# Side-chain replacements in a nanobody against a DUF427 domain-containing protein

The target was a DUF427 domain-containing protein.

Target sequence: MPKAIWNGAVLAESDKCEIVENNYYFPPDAIKREFFKDSSTHTTCGWKGVASYYSVEVDGQVNKDAAWYYPTPKDAAKNIAGYIAFWKGVKVEA

Starting nanobody, numbered sequentially along the chain: QVQLQESGGGLVQAGGSLRLSCAASGNISGINVMGWYRQAPGKERELVAGIANDGQTFYADSVKGRFTISRDNAKNTVYLQMNSLKPEDTAVYYCAVERRVHPGGPPTEVYWGQGTQVTVSS

Modelled complex:
Amino acid sequence: MPKAIWNGAVLAESDKCEIVENNYYFPPDAIKREFFKDSSTHTTCGWKGVASYYSVEVDGQVNKDAAWYYPTPKDAAKNIAGYIAFWKGVKVEA
Amino acid sequence: QVQLQESGGGLVQAGGSLRLSCAASGNISGINVMGWYRQAPGKERELVAGIANDGQTFYADSVKGRFTISRDNAKNTVYLQMNSLKPEDTAVYYCAVERRVHPGGPPTEVYWGQGTQVTVSS
Repeated sequence: MPKAIWNGAVLAESDKCEIVENNYYFPPDAIKREFFKDSSTHTTCGWKGVASYYSVEVDGQVNKDAAWYYPTPKDAAKNIAGYIAFWKGVKVEA
Repeated sequence: QVQLQESGGGLVQAGGSLRLSCAASGNISGINVMGWYRQAPGKERELVAGIANDGQTFYADSVKGRFTISRDNAKNTVYLQMNSLKPEDTAVYYCAVERRVHPGGPPTEVYWGQGTQVTVSS
């Protein structure tokens, strides 16, 4: 079962991830919200739309913008609406 | 910097076919998705089709079954076969590539071609 792990904490775990462009996208109900902080960072993907970000905080350590998601994706990416992907040293184990 | 060279547009009667091509050159490392967008007068630019480097494809609903996207990774070239063309397909078609700056991170760079006109007459 795919897991996202950082700084000793399991941030998300699900067997219902979507895999898009070789990234695991976790359902929004699969993340442990206590580790996630809102971010004002946004970036644009041409076919998926505008990405929003979370920072991840575990034991007082902050990994800025370590997760991204598309809250209102373009039609071609609607299967991952609200799903969360990870980078910046967050380990995704299958 | 990524340079895109588009070709294959033109005028065609309804029911006809065209094949667009777009070759990418320059800093092509990290290209993740290649694809085609179109913009008709007075409308927003919309996705037509895209293909990832692993072969995964996606299409706008309006073109499914009529258009086929393909990619030659050795040539960094994307193709759009457009069959059963309709007057509402008339638009400027733009090649686009998406690039990851950081491996594993979100794709944040998009490069656009200059566009090629496709005109479908009734």

No measured data entered this work; all structures and effects on binding were predicted.

## 1. Glu98Asp/Pro107Arg

Both replacements lay in the binder's CDR3. Glu98 had rested against target Cys45 and Gly46 and hydrogen-bonded to the backbone of Gly46 and Trp47, near the like charge of target Glu21. Pro107 had touched target Cys45. Predicted affinity improved over the starting design, and the variant became the current lead.

Asp98 kept only the Gly46 hydrogen bond, and Arg107 lay against target Thr43. Elsewhere, binder Gln56 bonded to the target Glu21 backbone, binder Asp61 and Arg100 formed salt bridges with target Lys78 and Glu21, respectively, and binder Val33 and Tyr37 lost some contacts. This comparison alone could not apportion the gain.

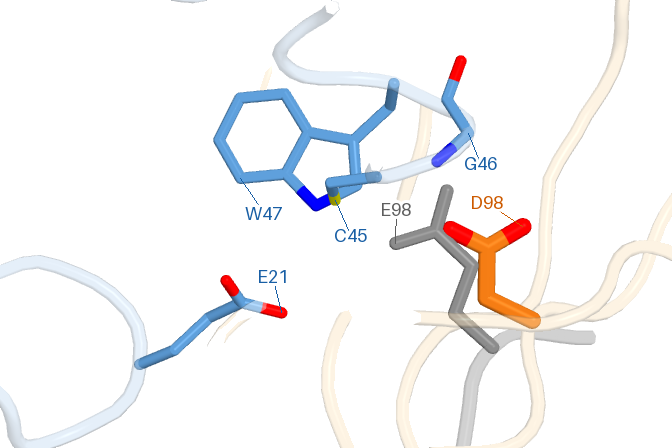
Glu98Asp, with the old side chain in gray, the new one in orange and target Glu21, Cys45, Gly46 and Trp47 in blue. In every panel, a dashed line is a polar contact in that particular model; the description keeps to bonds found in a majority of the models.

## 2. Arg107Trp

Arg107 in CDR3, which lay against target Thr43, was replaced by tryptophan. Compared with the current lead, the variant was predicted to bind less well, and it was dropped. Trp107 still touched Thr43, so the contacts did not explain the decline. A flexible, polar side chain may have suited this site better than a rigid ring system.

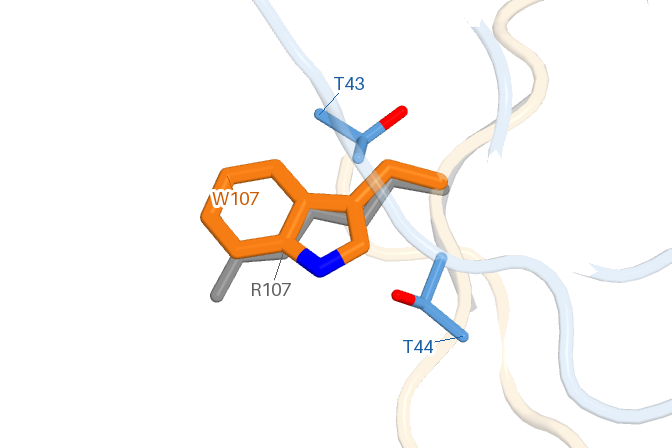
Arg107Trp beside target Thr43 and Thr44.

## 3. Asp98Glu

Asp98 in CDR3, hydrogen-bonded to the backbone of target Gly46, was returned to glutamate. The replacement was predicted to favor complex formation strongly, and the variant became the current lead.

Glu98 bonded to the backbone of both target Gly46 and Trp47 and packed against Gly46, while binder Phe58 gained contact with target Ala76. The extra methylene probably gave the carboxylate the reach to engage this loop fully. Since the lead now differed from the start only by Pro107Arg, the gain in variant 1 appeared to have come from that replacement, despite the aspartate.

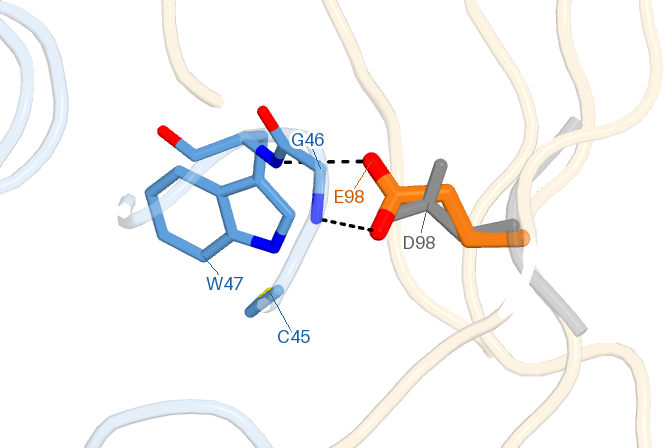
Asp98Glu beside target Cys45, Gly46 and Trp47.

## 4. Gly104Asn/Pro106Gly

In CDR3, Gly104 had grazed target Asn23, Trp68 and Trp87, and Pro106 had sat against target Ala51, Tyr53 and Trp68. Predicted affinity was essentially unaltered, and the current lead was kept.

Asn104 packed against both tryptophans and bonded through its backbone to Asn23. The Gly106 backbone bonded to target Thr43 and the Cys45 backbone, while binder Phe58 left target Ala76. The new interactions may have roughly repaid the loss of proline's packing and rigidity.

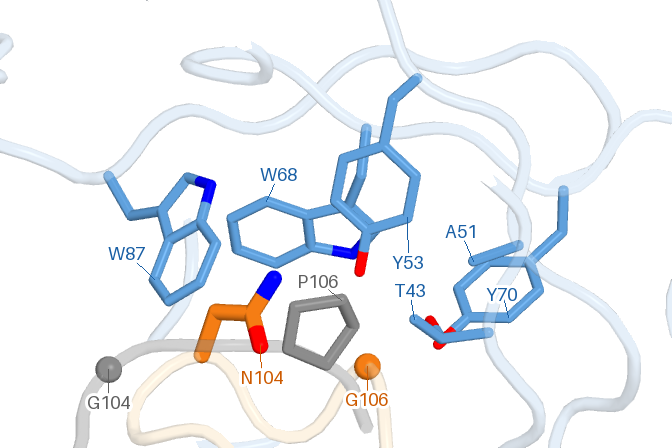
Pro106Gly and Gly104Asn among target Thr43, Ala51, Tyr53, Trp68, Tyr70 and Trp87.

## 5. Gln56Met/Arg100Lys/Thr108Lys

Gln56 in CDR2 had hydrogen-bonded to the backbone of target Ile19 and Glu21. In CDR3, Arg100 had lightly touched target Glu21 and Asn23, while Thr108 had paired backbones with target Thr44, touched Cys45 and bonded to the Gly46 backbone. Modelled binding was judged far worse than that of the current lead, and the variant was discarded.

Met56 packed against target Val20 and Trp47, and Lys100 only brushed Glu21. Lys108 formed a salt bridge with Glu21 but approached the positive target Lys48, and binder Glu98 lost its hold on Gly46. The new contacts apparently could not replace the hydrogen bonds to the target backbone, although no single replacement could be blamed.

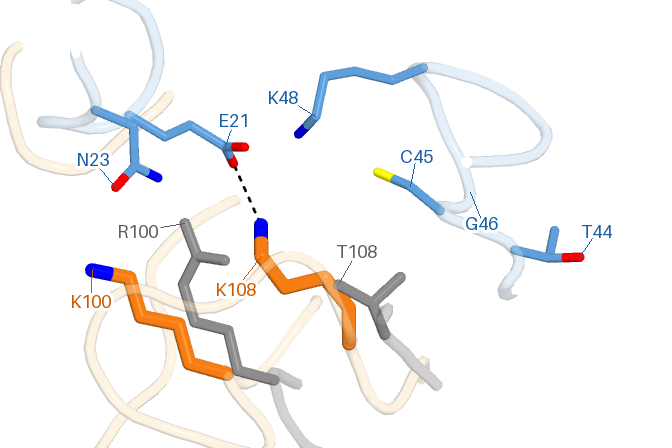
Thr108Lys and Arg100Lys with target Glu21, Asn23, Thr44, Cys45, Gly46 and Lys48.

## 6. Glu109Arg

This replacement reversed the charge of a CDR3 residue that had no persistent contact with the target. It was predicted to leave complex formation largely unaffected and was not adopted. Arg109 likewise found no stable partner, which probably explained why either charge was tolerated.

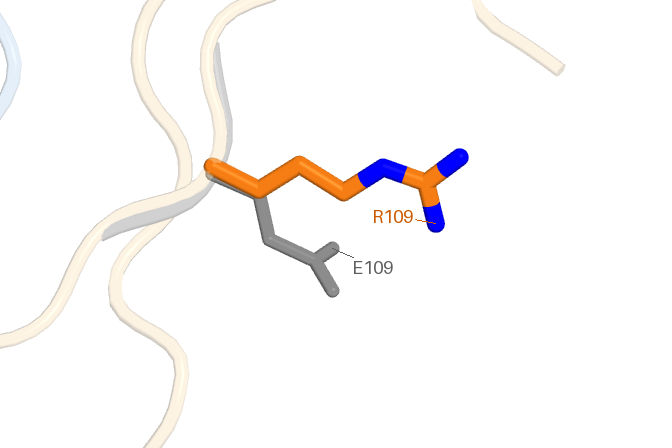
Glu109Arg, with no target residue near enough to be drawn.

## 7. Gly105Asp

Gly105 in CDR3 had made only glancing contact with target Trp68 and Trp87. With aspartate there, predicted affinity was severely compromised, and the current lead stood.

Binder Asp105 and Pro106 now lay against Trp87, binder His102 lost that contact, and binder Arg100 came near the like charge of target Lys48. A carboxylate is costly to desolvate against an aromatic surface, and the loop may also have needed backbone angles that glycine adopts most easily.

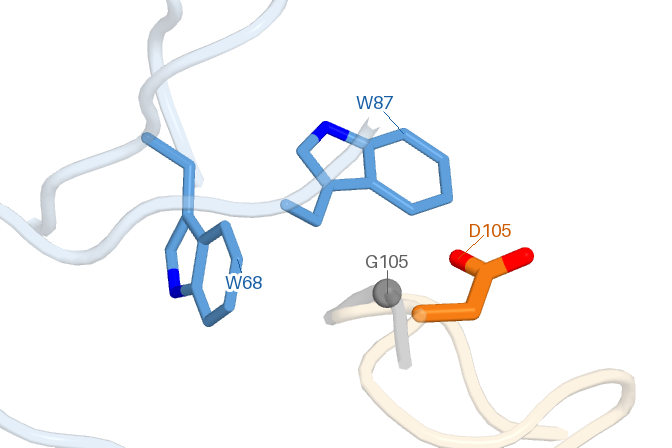
Gly105Asp beside target Trp68 and Trp87.

## 8. Tyr59Val/Gly104Phe/Gly105Phe

Tyr59 in CDR2 had skimmed target Ala76. Both CDR3 glycines had lightly touched target Trp68 and Trp87, with Gly104 also grazing target Asn23. The variant's computed binding fell far below that of the current lead, and it was set aside.

The binder could not be placed reliably on the target, so no new contacts could be assigned. Two phenyl rings may have crowded or reshaped the loop, but a contribution from Val59 could not be excluded.

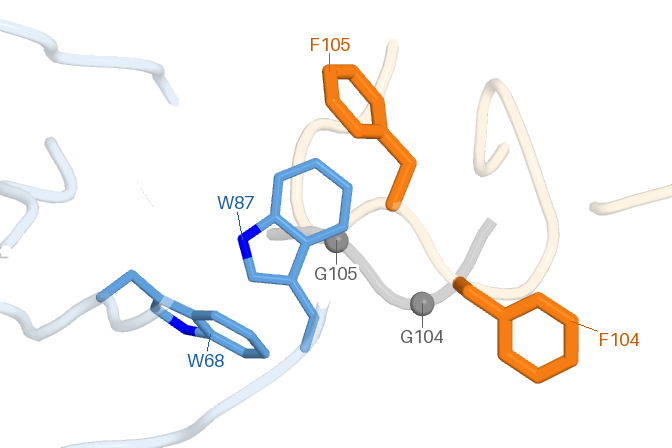
Gly105Phe and Gly104Phe with target Trp68 and Trp87.

## 9. Glu98Asp/Gly105Asp/Arg107Asp

Within CDR3, Glu98 had bonded to the backbone of target Gly46 and Trp47, Gly105 had brushed target Trp68 and Trp87, and Arg107 had rested on target Thr43. The three aspartates were predicted to disfavor complex formation strongly and were not retained.

No dependable binding geometry emerged. Aspartate had already compared poorly at positions 98 and 105 individually, so the result did not establish whether Asp107 was itself harmful.

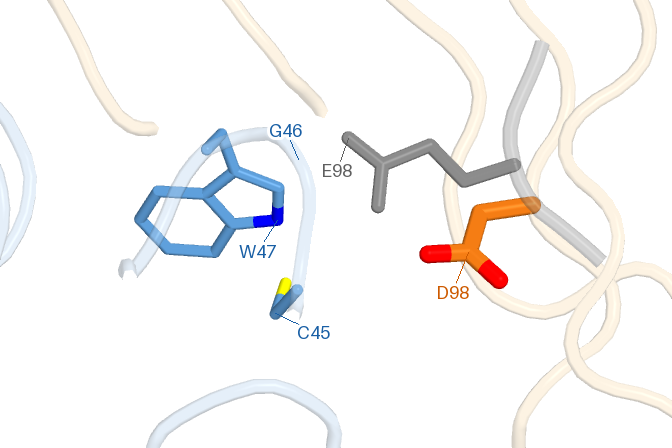
Glu98Asp with target Cys45, Gly46 and Trp47.

## 10. Gly104Tyr/Pro106Leu/Thr108Ile

In CDR3, Gly104 had bordered target Asn23, Trp68 and Trp87, Pro106 had packed against target Ala51, Tyr53 and Trp68, and Thr108 had run along target Thr44 to Gly46. Predicted affinity dropped sharply, and the current lead was unchanged.

The modelled complex was too uncertain for its contacts to be read. Added bulk, loss of the proline ring and loss of the threonine hydroxyl were all plausible causes.

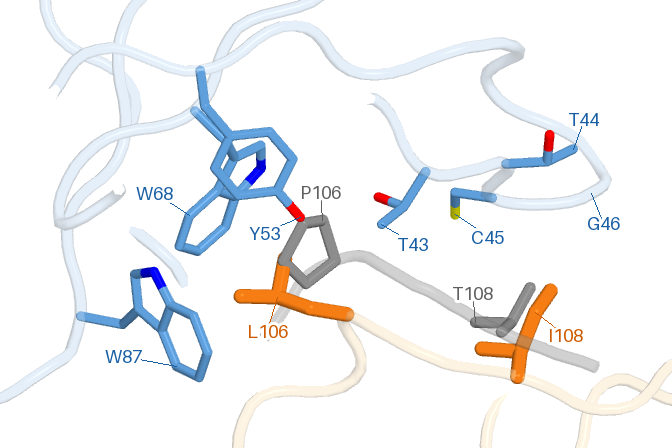
Pro106Leu and Thr108Ile with target Thr43 to Gly46, Tyr53, Trp68 and Trp87.

## 11. Asn32Tyr/Glu98Asn/Arg100Ser

Asn32 in CDR1 had hydrogen-bonded to target Glu21. In CDR3, Glu98 had held the backbone of target Gly46 and Trp47, and Arg100 had grazed target Glu21 and Asn23. Against the current lead, binding was predicted to be much weaker, and the variant was rejected.

Tyr32 packed against target Glu21 and Asn22 and bonded to the Asn22 backbone, but Asn98 only skimmed target Cys45 to Trp47, and Ser100 made no lasting contact. Binder Arg107 moved from target Thr43 to Glu21, and binder Gln56 lost its hydrogen bonds. The shorter, neutral Asn98 was a likely contributor, in keeping with variant 3, though it was not tested alone.

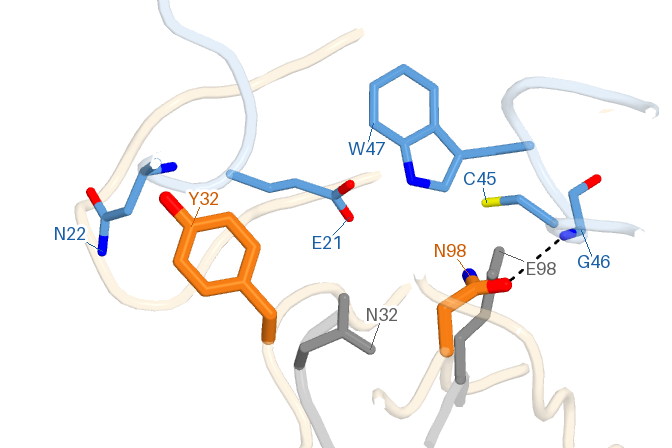
Glu98Asn and Asn32Tyr with target Glu21, Asn22, Cys45, Gly46 and Trp47.

## 12. Gln56His/Pro106Trp

Gln56 in CDR2 had bonded to the backbone of target Ile19 and Glu21, and Pro106 in CDR3 had fitted against target Ala51, Tyr53 and Trp68. In the predictions, the pair heavily disfavored complex formation, and it was not carried forward.

No reliable arrangement of the two proteins was obtained. Tryptophan may have been too large for the proline's site, and histidine may have failed to reproduce the bonds of the glutamine amide.

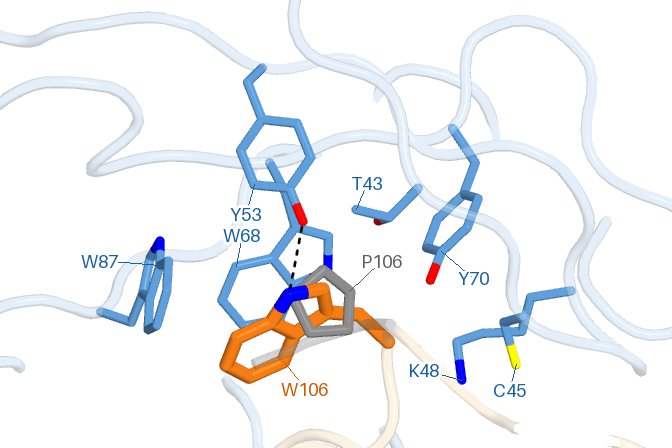
Pro106Trp with target Thr43, Cys45, Lys48, Tyr53, Trp68, Tyr70 and Trp87.

## 13. Arg100Trp/Val110Ile

Both CDR3 residues had made only marginal contacts, Arg100 with target Glu21 and Asn23, and Val110 with target Gly46. Predicted affinity was greatly reduced, and the current lead was kept.

Trp100 packed against Glu21, while Ile110 still only grazed Gly46. These modest changes did not account for so large a loss, although exchanging a positive side chain for a bulky neutral one beside an acidic residue may have contributed.

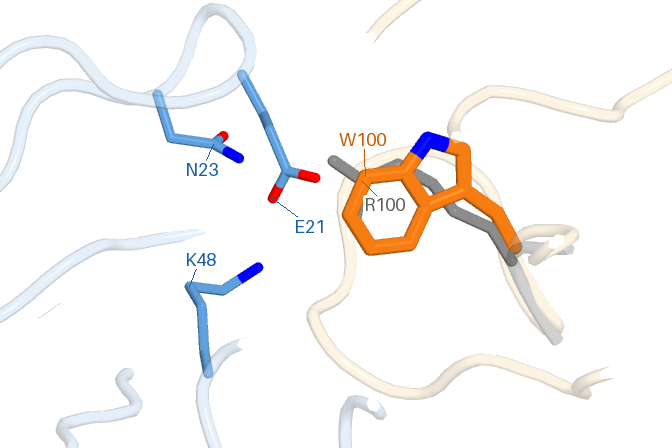
Arg100Trp beside target Glu21, Asn23 and Lys48.

## 14. His102Arg

His102 in CDR3 had rested against target Trp87. The variant's modelled binding was judged about equal to that of the current lead, and histidine was retained. Arg102 preserved the contact, probably because imidazole and guanidinium are both planar groups that can lie against an indole ring.

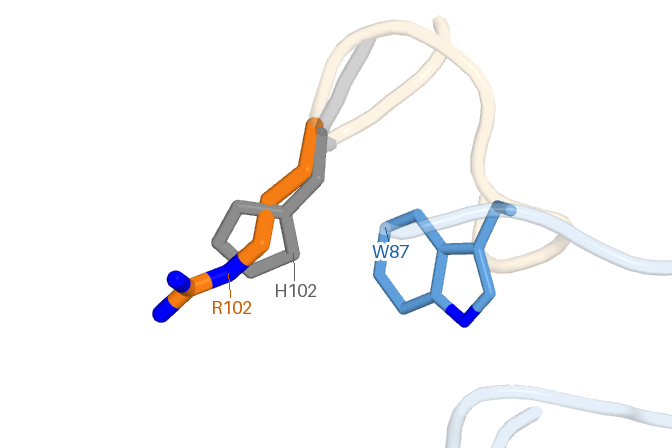
His102Arg beside target Trp87.

## 15. Glu98Arg

Glu98 in CDR3 had packed against target Gly46 and bonded to the backbone of Gly46 and Trp47. Arginine was predicted to disfavor complex formation greatly and was not kept.

The complex could not be modelled with confidence. Arginine is longer than glutamate and its side chain donates hydrogen bonds rather than accepting them, so it probably could not engage the backbone amides of this target loop.

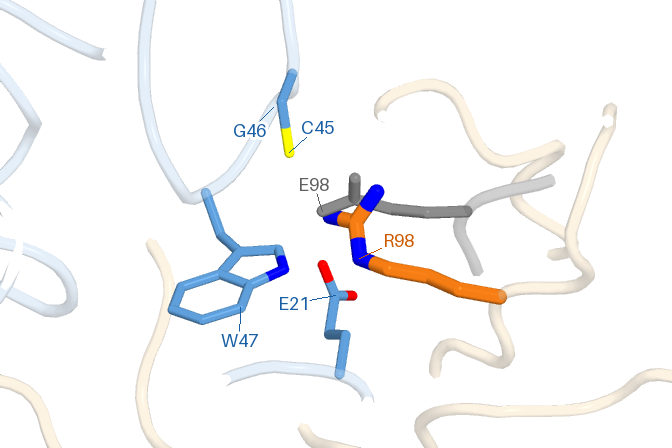
Glu98Arg with target Glu21, Cys45, Gly46 and Trp47.

## 16. Ala52Ile/Tyr59Thr/Pro106Tyr

In CDR2, Ala52 and Tyr59 had lightly touched target Glu21 and Ala76, respectively. Pro106 in CDR3 had sat against target Ala51, Tyr53 and Trp68. Computed affinity was badly compromised, and the current lead remained in place.

The binder's position on the target was left uncertain. As in variants 10 and 12, a larger residue at position 106 accompanied the loss, suggesting limited room there, although other replacements were present each time.

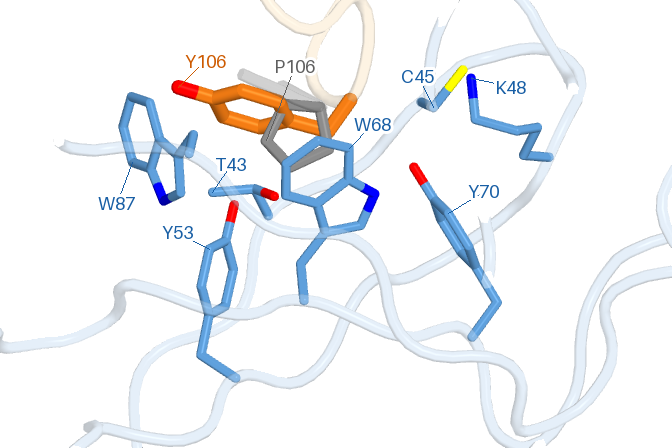
Pro106Tyr with target Thr43, Cys45, Lys48, Tyr53, Trp68, Tyr70 and Trp87.

## 17. Ala52Ser/Arg107Glu/Glu109Arg

Ala52 in CDR2 had brushed target Glu21. In CDR3, Arg107 had lain against target Thr43, and Glu109 had lacked a stable target partner. The variant was predicted to bind better than the current lead and took its place.

Glu107 kept the Thr43 contact, neither Ser52 nor Arg109 engaged the target consistently, and binder Asp54 gained a hydrogen bond to target Asn22. Ser52 may have subtly repositioned CDR2, or the exchanged charges may have suited CDR3 better. Glu109Arg had been neutral alone, but the source of the gain was not isolated.

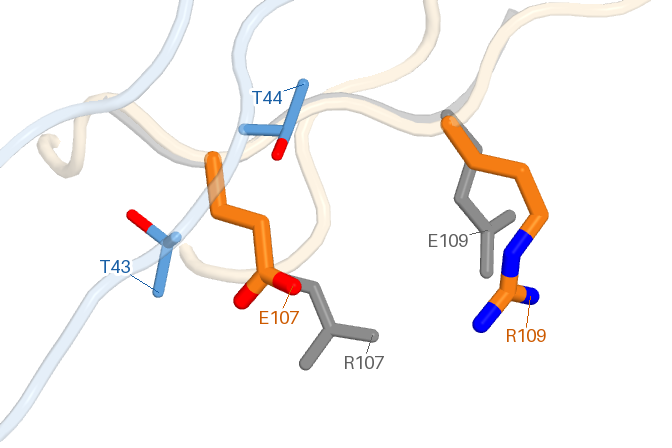
Arg107Glu and Glu109Arg with target Thr43 and Thr44.

## 18. Asp54Glu/Gln56Ile/Phe58Ile

In CDR2, Asp54 had bonded to target Asn22, Gln56 had bonded to the backbone of target Ile19 and Glu21, and Phe58 had packed against target Trp47. The replacements were predicted to hinder complex formation severely and were discarded.

Ile58 still touched Trp47, but Glu54 and Ile56 made no sustained contact. The lost hydrogen bonds were a likely cause, possibly compounded by removal of the aromatic ring.

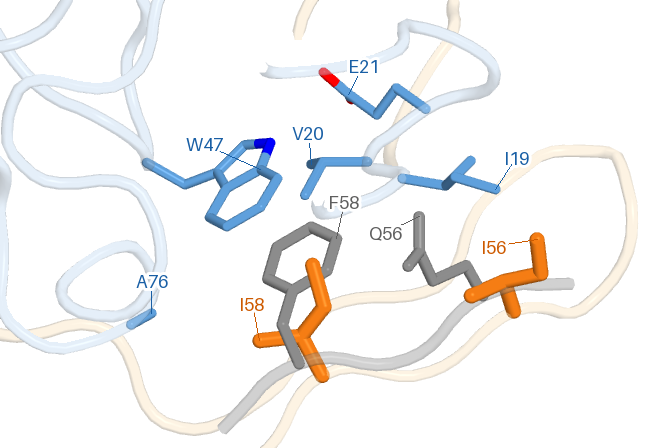
Phe58Ile and Gln56Ile with target Ile19, Val20, Glu21, Trp47 and Ala76.

## The resulting design and the target's preferences

Variant 17 was the best design overall. It differed from the starting nanobody by Ala52Ser/Pro107Glu/Glu109Arg and was predicted to bind far better, with a confidently modelled interface.

Final sequence: QVQLQESGGGLVQAGGSLRLSCAASGNISGINVMGWYRQAPGKERELVAGISNDGQTFYADSVKGRFTISRDNAKNTVYLQMNSLKPEDTAVYYCAVERRVHPGGPETRVYWGQGTQVTVSS

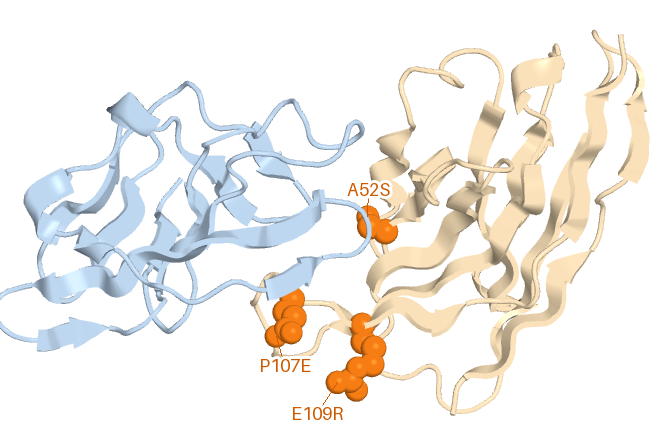
The whole final complex, with the target in pale blue, the binder in pale orange and the side chains that differ from the start as orange spheres.

The predictions favored a binder that hydrogen-bonded to the target's exposed backbone. The clearest preference was for glutamate at binder position 98, facing target Gly46 and Trp47, where both the shorter aspartate and the positive arginine fared far worse. Binder Tyr37 and Thr108 bonded to the same stretch, while the hydrophobic Val33, Leu47 and Phe58 of the binder packed around target Trp47. Polar side chains at binder Asn32, Asp54 and Gln56 engaged target Ile19, Glu21 and Asn22.

Against target Tyr53, Trp68 and Trp87, the predictions favored a compact CDR3 tip, with glycine at 105, a small residue such as proline at 106, and histidine or arginine at 102. At binder position 107, long polar side chains of either charge appeared in improved designs, and arginine outperformed both proline and tryptophan. Position 109 tolerated either charge.

The predictions argued against aspartate at binder position 105 and, on evidence from combined replacements only, against bulky residues at 100 and 104 to 106 or the replacement of Gln56 and Thr108. New packing or a new salt bridge did not rescue predicted affinity in variants 5 and 11, which gave up hydrogen bonds to the target backbone.